A tyrosine on a helix, with several arginines nearby, marks this site on the ref(2)P-like protein of Anastrepha ludens. The binder is an antibody Fv. All structures and binding effects described here are inferred by computation, not observed in experiments.

Target sequence: MTPLKITFANAIRKLNFYIRNRPQDYECLKQQLDYHLFGRRNLPKCELELYWIDQDSDEIYVLNSDDYIVFQYKCGAEGHLFAVPKAVKNEGKET

Starting binder: VH: EVQLVESGGGLIQPGGSLRLSCAASGLTIRDNYMHWVRQAPGKGLEWVSVLVYNGYTDYADSVKGRFTISRNNSKNTLYLQMNSLRAEDTAIYYCARLEKGRFGSWGQGTLVTVSS VL: DIQMTQSPSSVSASVGDRVTITCRASQGIDDYLAWYQQKPGKAPQLLIYAASKLQSGVPPRFSGSGSGTDFTLTITSLQPEDFASYYCQQNYDDTPITFGGGTKVEIK

Modelled complex:
């Protein structure tokens, strides 16, 4: 059983928790994040930017299935993903 | 008005199988965080399982590998397939919707008794 | 798993009494705590969410307080319909959702 640590932060809250069974793939990761953030913890639903911090202290983003595969390979037993709301694109301010 | 109606409970011998149903009206099972919660006679509440609208499922350790949660969207019905039943599975089983981090809607429950 | 320790297990009280029920979590759960009322032979009903917020339709004689690990449900003037069992519930960590052991409020 391999856990995954999640740090979520928005303007109001910062949460740290573990998913006890690490998601096998990117779709499962998105499904579980939905449940744990928006279902259980009642955070406002939003699109998420996901990233991890590598050995060089670089932020490495997880944008697709291939990125998640790389994350799983690199992180070993101590996986930690950061989740933040995506910046909302400006709509035209014509109103 | 939300209504959740469980059925399928009964008396069964250890090792047996049983399928519980929860028919919903006033909410759409497919769009929600749906759960089973049980209560042994004279005891407290114990979470059993979740089925999320996006397909994610999870189970309490005590039932993992023996119980399967599922749904039929056209019938708007939630199910709990219970296999390899044990005496400690004896309980009233409720279906419930998790909304805003809490259980705001509950069915009336259906009793499962596992006894020789 | 986060263990929820609820006390007392039962209390005998009269109509009009103030009743206080406590719930302690084995680790910090911020305000991710709900309180439920369950009458005999009925399903639980939500009373309090986010530790202190009343569910719609719940009389103001019910109140919740606390954060972190220690939580309290108070009924300020017990009514005949309040004789029931009460449960706290946490929904903080990835561990299973867990409930307190319950408090039965009985007529004296």
């Amino acid at each position: 059983m391999t856990p995954l640590k999640i740090t979520f932060a928005n303007a109001i809250r910062k949460l740290n928790f573990y998913i006890r069974n690490r998601p096998q793939d990117y779709e499962c990761l998105k499904q579980q994040l939905d449940y744990h953030l928006f279902g259980r913890r009642n955070l406002p639903k939003c699109e998420l930017e996901l990233y991890w911090i590598d050995q060089d202290s670089d932020e490495i983003y997880v944008l697709n299935s291939d990125d998640y595969i790389v994350f799983q390979y690199k992180c070993g037993a101590e996986g930690h993903l950061f989740a933040v709301p995506k910046a909302v694109k400006n709509e035209g301010k014509e109103t | 008005e939300v209504q959740l109606v469980e059925s399928g409970g009964g008396l069964i011998q250890p090792g047996g199988s049983l399928r519980l149903s929860c028919a919903a009206s006033g909410l759409t099972i497919r769009d929600n965080y749906m759960h089973w919660v049980r209560q042994a006679p004279g005891k407290g509440l114990e979470w059993v399982s979740v089925l999320v609208y996006n397909g994610y499922t999870d189970y309490a350790d005590s039932v993992k590998g023996r119980f399967t949660i599922s749904r039929n969207n056209s019938k708007n019905t939630l199910y709990l397939q219970m296999n390899s039943l044990r005496a400690e599975d004896t309980a009233i089983y409720y279906c419930a919707r998790l909304e805003k981090g809490r259980f705001g809607s509950w069915g009336q429950g259906t009793l499962v008794t596992v006894s020789s | 798993d986060i263990q929820m320790t609820q006390s007392p297990s039962s209390v005998s009280a009269s109509v009009g009494d103030r009743v206080t029920i406590t719930c302690r979590a084995s680790q910090g759960i911020d305000d991710y705590l709900a309180w439920y009322q369950q009458k005999p032979g009925k399903a639980p009903q939500l009373l309090i969410y986010a530790a202190s917020k009343l569910q719609s339709g719940v009389p103001p004689r019910f109140s919740g307080s606390g954060s972190g690990t220690d939580f309290t449900l108070t009924i300020t003037s017990l009514q005949p319909e309040d004789f029931a069992s009460y449960y706290c519930q946490q929904n903080y960590d990835d561990t299973p959702i867990t409930f307190g052991g319950g408090t039965k409020v009985e007529i004296k």

Numbering runs sequentially along each chain, not by an antibody scheme. Binder residues are labelled heavy or light, and unlabelled residues are the target's. Initially, the heavy chain surrounds Tyr35 while the light chain faces Arg13, Arg40 and Arg41. Each variant is made from, and compared with, the parent sequence, meaning the best design so far.

The first variant combines heavy Lys100Thr/Gly101Asn with light Tyr32Trp. The lysine rests on Asn42, the glycine shares a backbone hydrogen bond with Gly39, and the tyrosine touches Arg13 and Arg41. Binding is predicted to weaken greatly, and the swaps are dropped. No reliable pose emerges, perhaps because an added side chain obstructs the approach to Gly39.

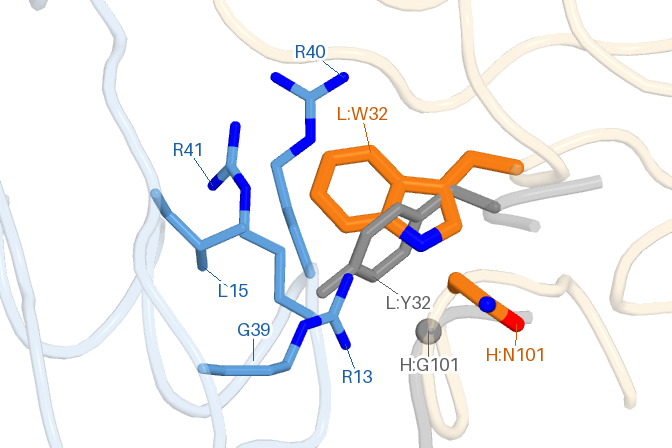
Light Tyr32Trp and heavy Gly101Asn near Arg13, Gly39 and Arg41, with old side chains gray, new ones orange and target residues blue. In every panel, a dashed line is a polar contact in that particular model; the text follows the consensus of the predictions, so the two can differ.

Light Tyr92Asp/Asp93Gly changes residues whose backbones bond to Arg41 and Arg40, respectively. The pair is predicted to strengthen binding and enters the parent sequence. The new aspartate forms a salt bridge with Arg41, and the glycine backbone bonds to His36. Shifting the charge along a more flexible loop plausibly improves its fit.

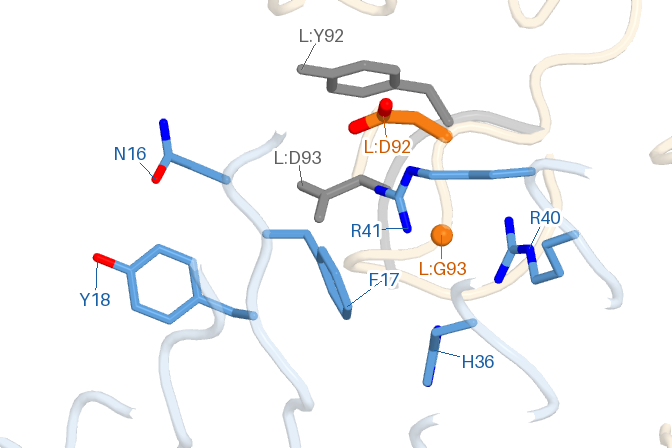
Light Tyr92Asp/Asp93Gly beside His36, Arg40 and Arg41.

Light Tyr32Phe/Thr95Asp replaces a tyrosine hydrogen-bonded to Arg13 and a threonine whose backbone bonds to Arg40. Predicted binding is essentially unchanged, so the parent sequence stands. Phenylalanine lies against Arg13, Leu15 and Arg41, and aspartate reaches Arg20, but lost bonds to Arg13 and His36 may offset these gains.

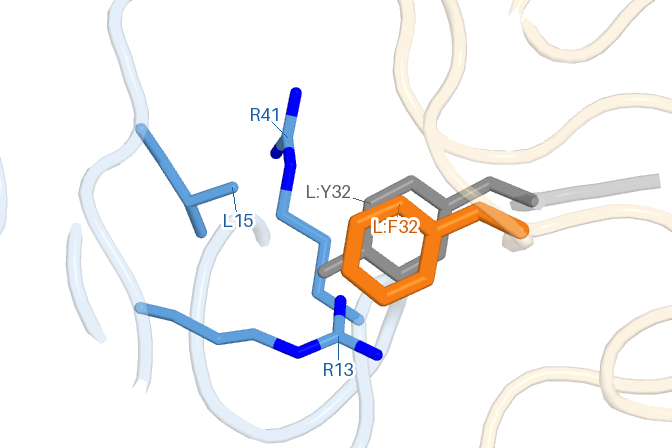
Light Tyr32Phe with Arg13, Leu15 and Arg41.

Light Thr95Asp is next paired with heavy Asn32Asp, at a position without steady target contact. The modelled effect is neutral, and neither is kept. The backbone bond to Arg40 survives, as it needs no particular side chain, while heavy Tyr59 loses its bond to Arg20.

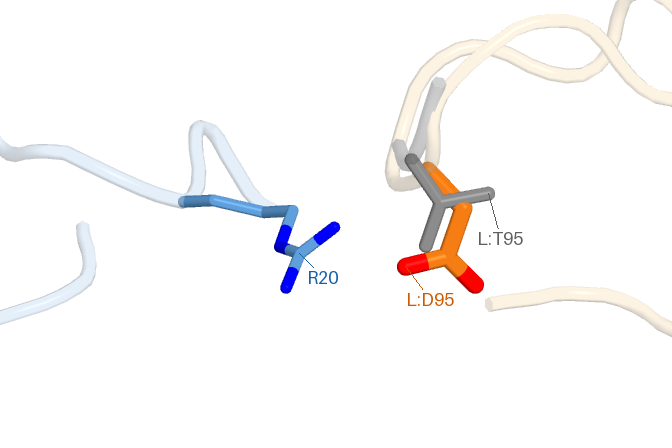
Light Thr95Asp near Arg20.

Heavy Val50His and light Ile97Thr replace hydrophobic side chains touching Tyr35 and Arg40, respectively. They are predicted to weaken binding severely and are discarded. The complex cannot be modelled with confidence; a larger, polar histidine may fit poorly beside Tyr35.

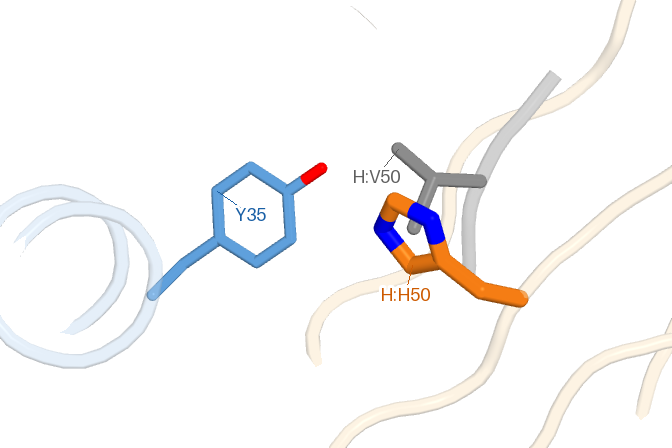
Heavy Val50His beside Tyr35.

Heavy Gly101Tyr with light Tyr32Asp/Pro96Asp alters the glycine at Gly39, the ring at Arg13 and Arg41, and a proline against Arg20. Predicted binding weakens sharply, leaving the parent sequence in place. With no dependable pose, crowding at Gly39 and lost aromatic packing remain only possible causes.

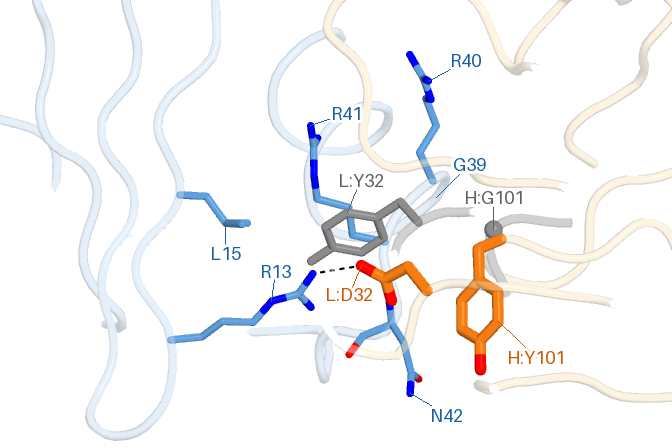
Light Tyr32Asp and heavy Gly101Tyr near Arg13, Gly39 and Arg41.

Heavy Leu98Phe and light Gly93Leu enlarge residues that contact Arg40 and His36, respectively. This variant is predicted to weaken binding and is set aside. Phenylalanine still meets Arg40, and leucine touches Phe17, His36, Arg40 and Arg41, yet heavy-chain backbone bonds to Arg20 and Gly39 disappear. The bulk may push the partners out of register.

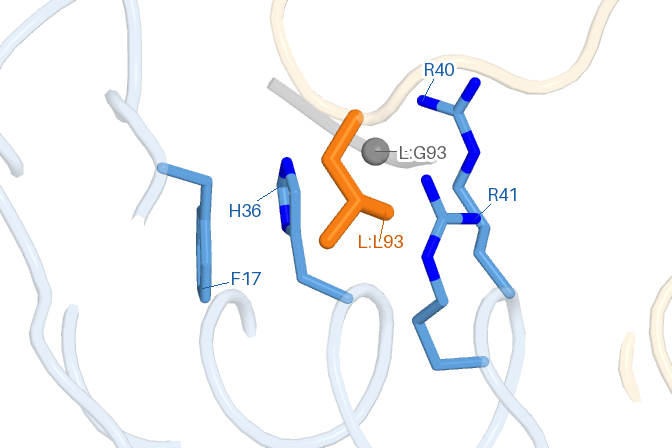
Light Gly93Leu among Phe17, His36, Arg40 and Arg41.

Heavy Gly101Asn and light Thr95Ile change residues whose backbones bond to Gly39 and Arg40. Much weaker binding is predicted, with no trustworthy pose, and both are dropped. The recurrence casts suspicion on replacing heavy Gly101, although that swap is never made alone.

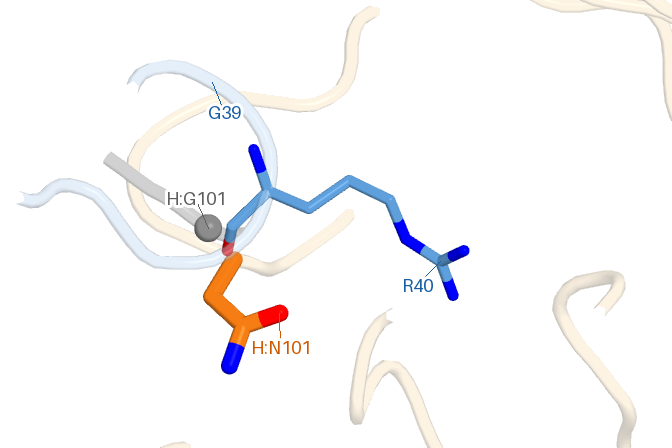
Heavy Gly101Asn beside Gly39 and Arg40.

Heavy Val52Thr, at a contact with Tyr35, accompanies light Tyr32Phe/Thr95Asp, at the contacts with Arg13, Arg41 and Arg40. Together they are predicted to strengthen binding, and all are adopted. Threonine stays against Tyr35, phenylalanine adds Leu15, and aspartate forms a salt bridge with Arg40. Since the light pair alone is neutral, the threonine appears to tip the balance, though its own contacts do not show why.

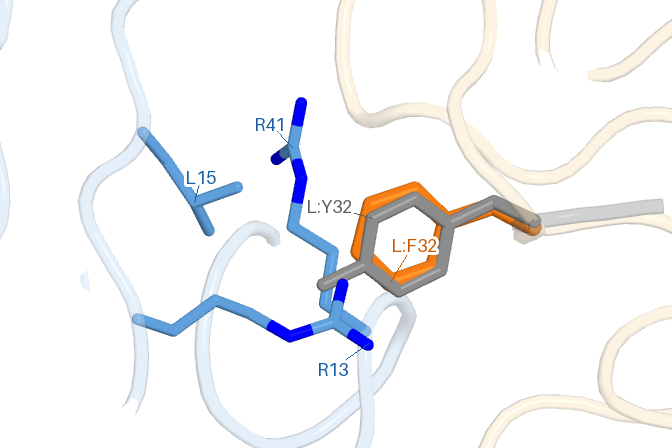
Light Tyr32Phe against Arg13, Leu15 and Arg41.

Heavy Val50Leu with light Asp31Tyr/Gly93Ala involves a Tyr35 contact, a salt bridge to Arg13 and the backbone bond to His36. The combination is predicted to weaken binding and is not retained. Leucine still touches Tyr35 and alanine adds packing, but tyrosine offers Arg13 only a hydrogen bond. Losing the charge pair may outweigh the added surface.

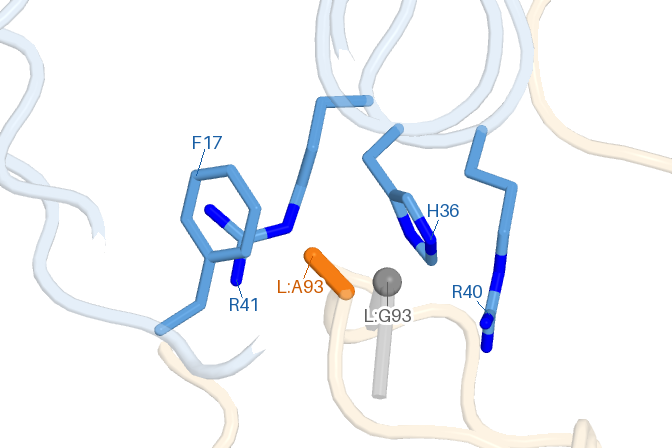
Light Gly93Ala near Phe17, His36 and Arg41.

Heavy Asn54Ser and light Asp92Ser/Gly93Pro replace partners of Gln31, Arg41 and His36, in that order. Computed binding weakens, so the parent sequence is kept. Proline nestles against Phe17, His36 and Arg41, but has no backbone NH to donate. The His36 bond, the Arg41 salt bridge and the packing against Gln31 all vanish, and any could matter.

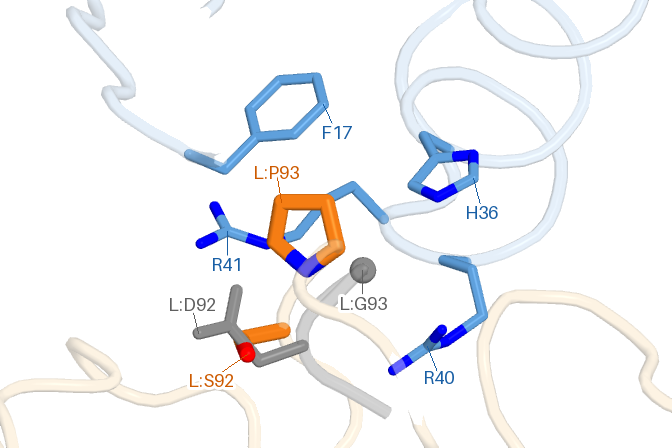
Light Asp92Ser/Gly93Pro with Phe17, His36, Arg40 and Arg41.

Heavy Arg30Ser/Gly104Asp changes positions lacking steady contact, while light Pro96Met replaces a residue that only grazes Arg20 and Arg40. The set is predicted to strengthen binding and is carried forward. The methionine backbone bonds to Arg40, light Gly93 bonds to Arg41, and light Asp95 trades its Arg40 salt bridge for hydrogen bonds to Arg20 and His36. Both a freer loop and a more negative binder may suit this basic surface.

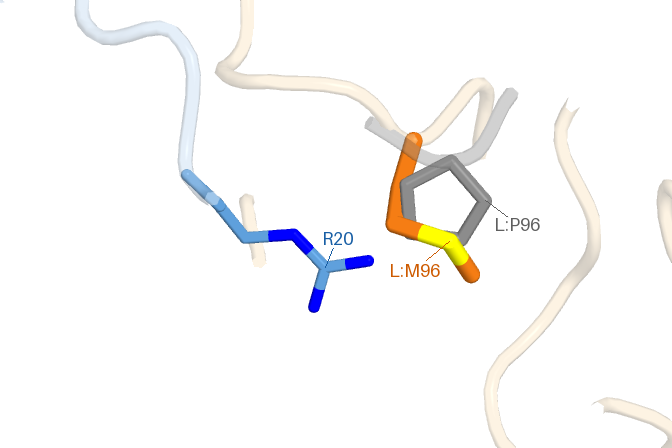
Light Pro96Met beside Arg20.

Heavy Asn32Asp/Thr57Ile and light Ile29Val all affect residues with no lasting hold on the target. Predicted binding stays level, and none is adopted. The new residues make no steady contact either, and gains elsewhere, from heavy His35 to Tyr35 and heavy Asp58 to Arg20, bring no evident benefit.

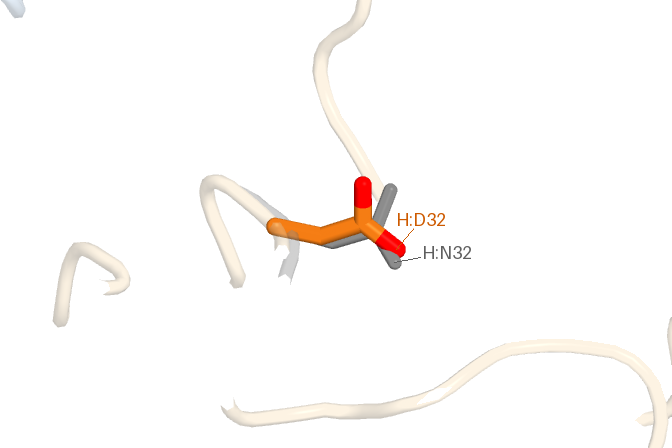
Heavy Asn32Asp, with no target residue close enough to draw.

Heavy Asn32Asp/Glu99Gly with light Ile29Val likewise changes only residues without steady contact. This variant is predicted to strengthen binding and becomes the parent sequence. Comparison with the preceding variant points toward heavy Glu99Gly, possibly through loop flexibility. The contacts offer no explanation: heavy Lys100 leaves Asn42, and light Asp95 loses its His36 bond.

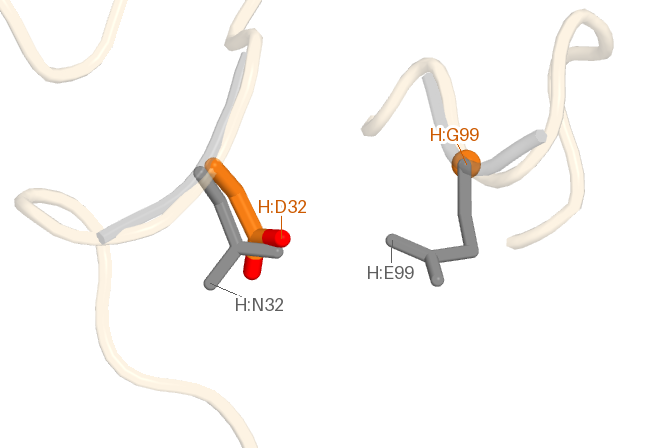
Heavy Asn32Asp/Glu99Gly, with no target residue within drawing range.

Heavy Tyr33Leu/Tyr53Gln removes tyrosines that hydrogen-bond to Asp34, the latter also to Lys45, while light Asp95Glu lengthens a partner of Arg20. Binding is expected to weaken greatly, and the swaps are rejected. Glutamate keeps the Arg20 salt bridge and leucine still meets Tyr35, but glutamine disengages. The loss of the tyrosines' bonds, along with backbone bonds to Gln31 and Gly39, is the likely cost.

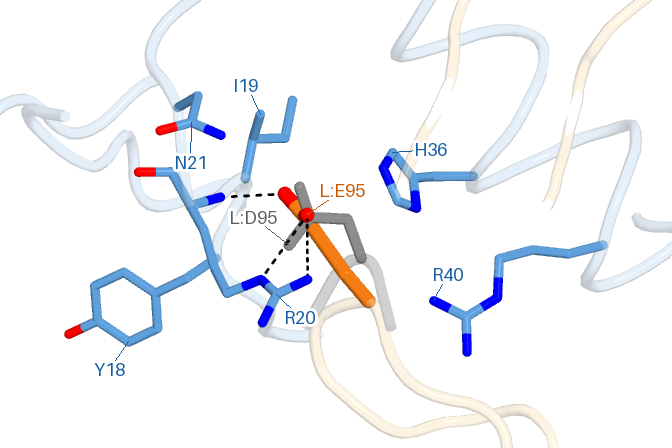
Light Asp95Glu near Ile19, Arg20 and His36.

Heavy Tyr56His with light Phe32Asp/Asn91Trp changes the ring against Gln32 and Tyr35, the ring against Arg13, Leu15 and Arg41, and an asparagine bonded to Arg40. Predicted binding is far weaker, and nothing is kept. No convincing pose forms; tryptophan may be too large for a place where a small amide engages both backbone and side chain.

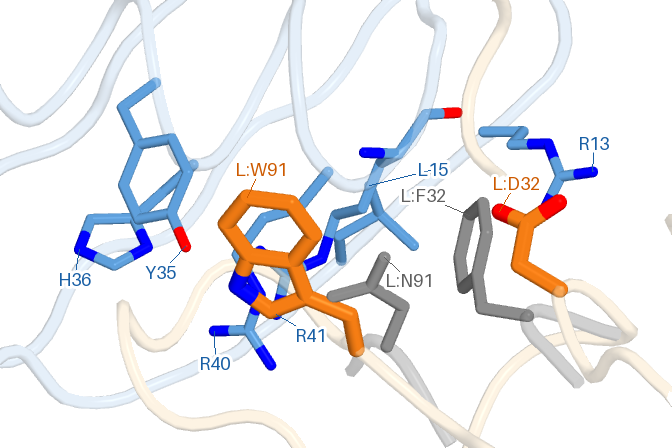
Light Phe32Asp/Asn91Trp, overlaid on the parent pose, near Arg13, Arg40 and Arg41.

Heavy Tyr56Leu/Gly101Leu and light Phe32Tyr alter those same rings and the glycine at Gly39. They are predicted to weaken binding drastically and are discarded, with the pose unresolved. Because earlier parents accommodate light Tyr32, the heavy swaps are the likelier cause.

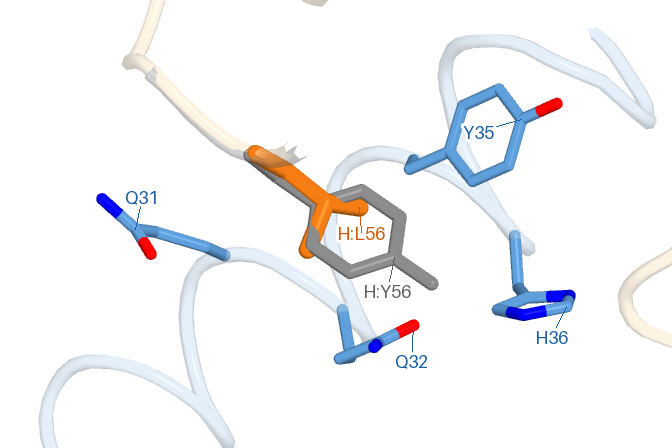
Heavy Tyr56Leu beside Gln32 and Tyr35.

Heavy Tyr53Phe removes the hydroxyl that bonds to Asp34 and Lys45, while light Phe32Leu/Gly93Ser replaces the ring by Arg13 and Leu15 and the glycine bonded to Arg41. Modelled binding weakens greatly, so the parent sequence holds. Phenylalanine merely rests on Asp34, leucine reaches only Arg41, and serine just brushes Arg40. Lost hydrogen bonds and lost packing probably both contribute.

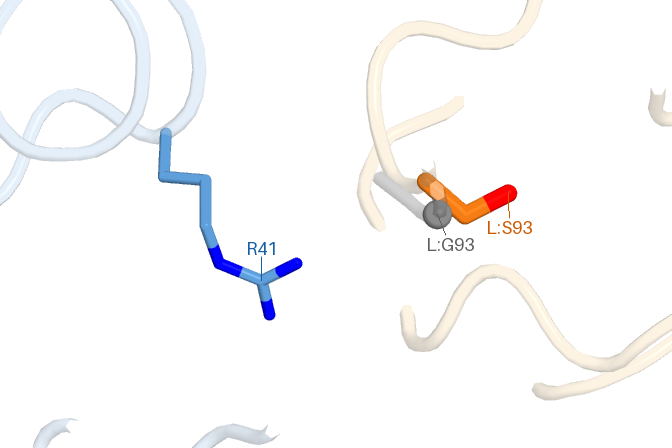
Light Gly93Ser near Arg41.

The best design carries heavy Arg30Ser/Asn32Asp/Val52Thr/Glu99Gly/Gly104Asp and light Ile29Val/Tyr32Phe/Tyr92Asp/Asp93Gly/Thr95Asp/Pro96Met. Its interface is confidently modelled, and it is predicted to bind far more strongly than the starting binder.

Final binder: VH: EVQLVESGGGLIQPGGSLRLSCAASGLTISDDYMHWVRQAPGKGLEWVSVLTYNGYTDYADSVKGRFTISRNNSKNTLYLQMNSLRAEDTAIYYCARLGKGRFDSWGQGTLVTVSS VL: DIQMTQSPSSVSASVGDRVTITCRASQGVDDFLAWYQQKPGKAPQLLIYAASKLQSGVPPRFSGSGSGTDFTLTITSLQPEDFASYYCQQNDGDDMITFGGGTKVEIK

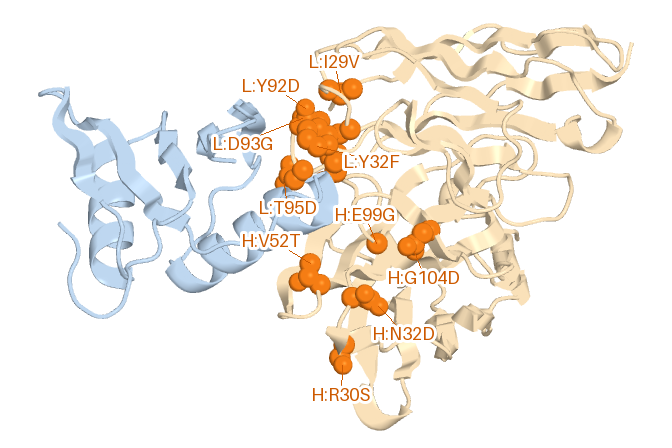
The final complex, with the target pale blue, the binder pale orange and side chains that differ from the start as orange spheres.

On the target's helix, the predictions favor tyrosines at heavy 33, 53 and 56, which between them bond to Asp34 and Lys45 and flank Tyr35, supported by compact heavy Val50 and Thr52. Toward the arginines, they favor aspartates at light 31, 92 and 95, facing Arg13, Arg41 and Arg20, with light Asn91 holding Arg40 and phenylalanine or tyrosine at light 32. Glycine is preferred at heavy 101 and light 93, where the backbone makes the contact. Because the swaps come in groups, these preferences are inferences, but they argue against adding bulk at those glycines, removing the tyrosine hydroxyls at Asp34, or giving up salt bridges for extra packing.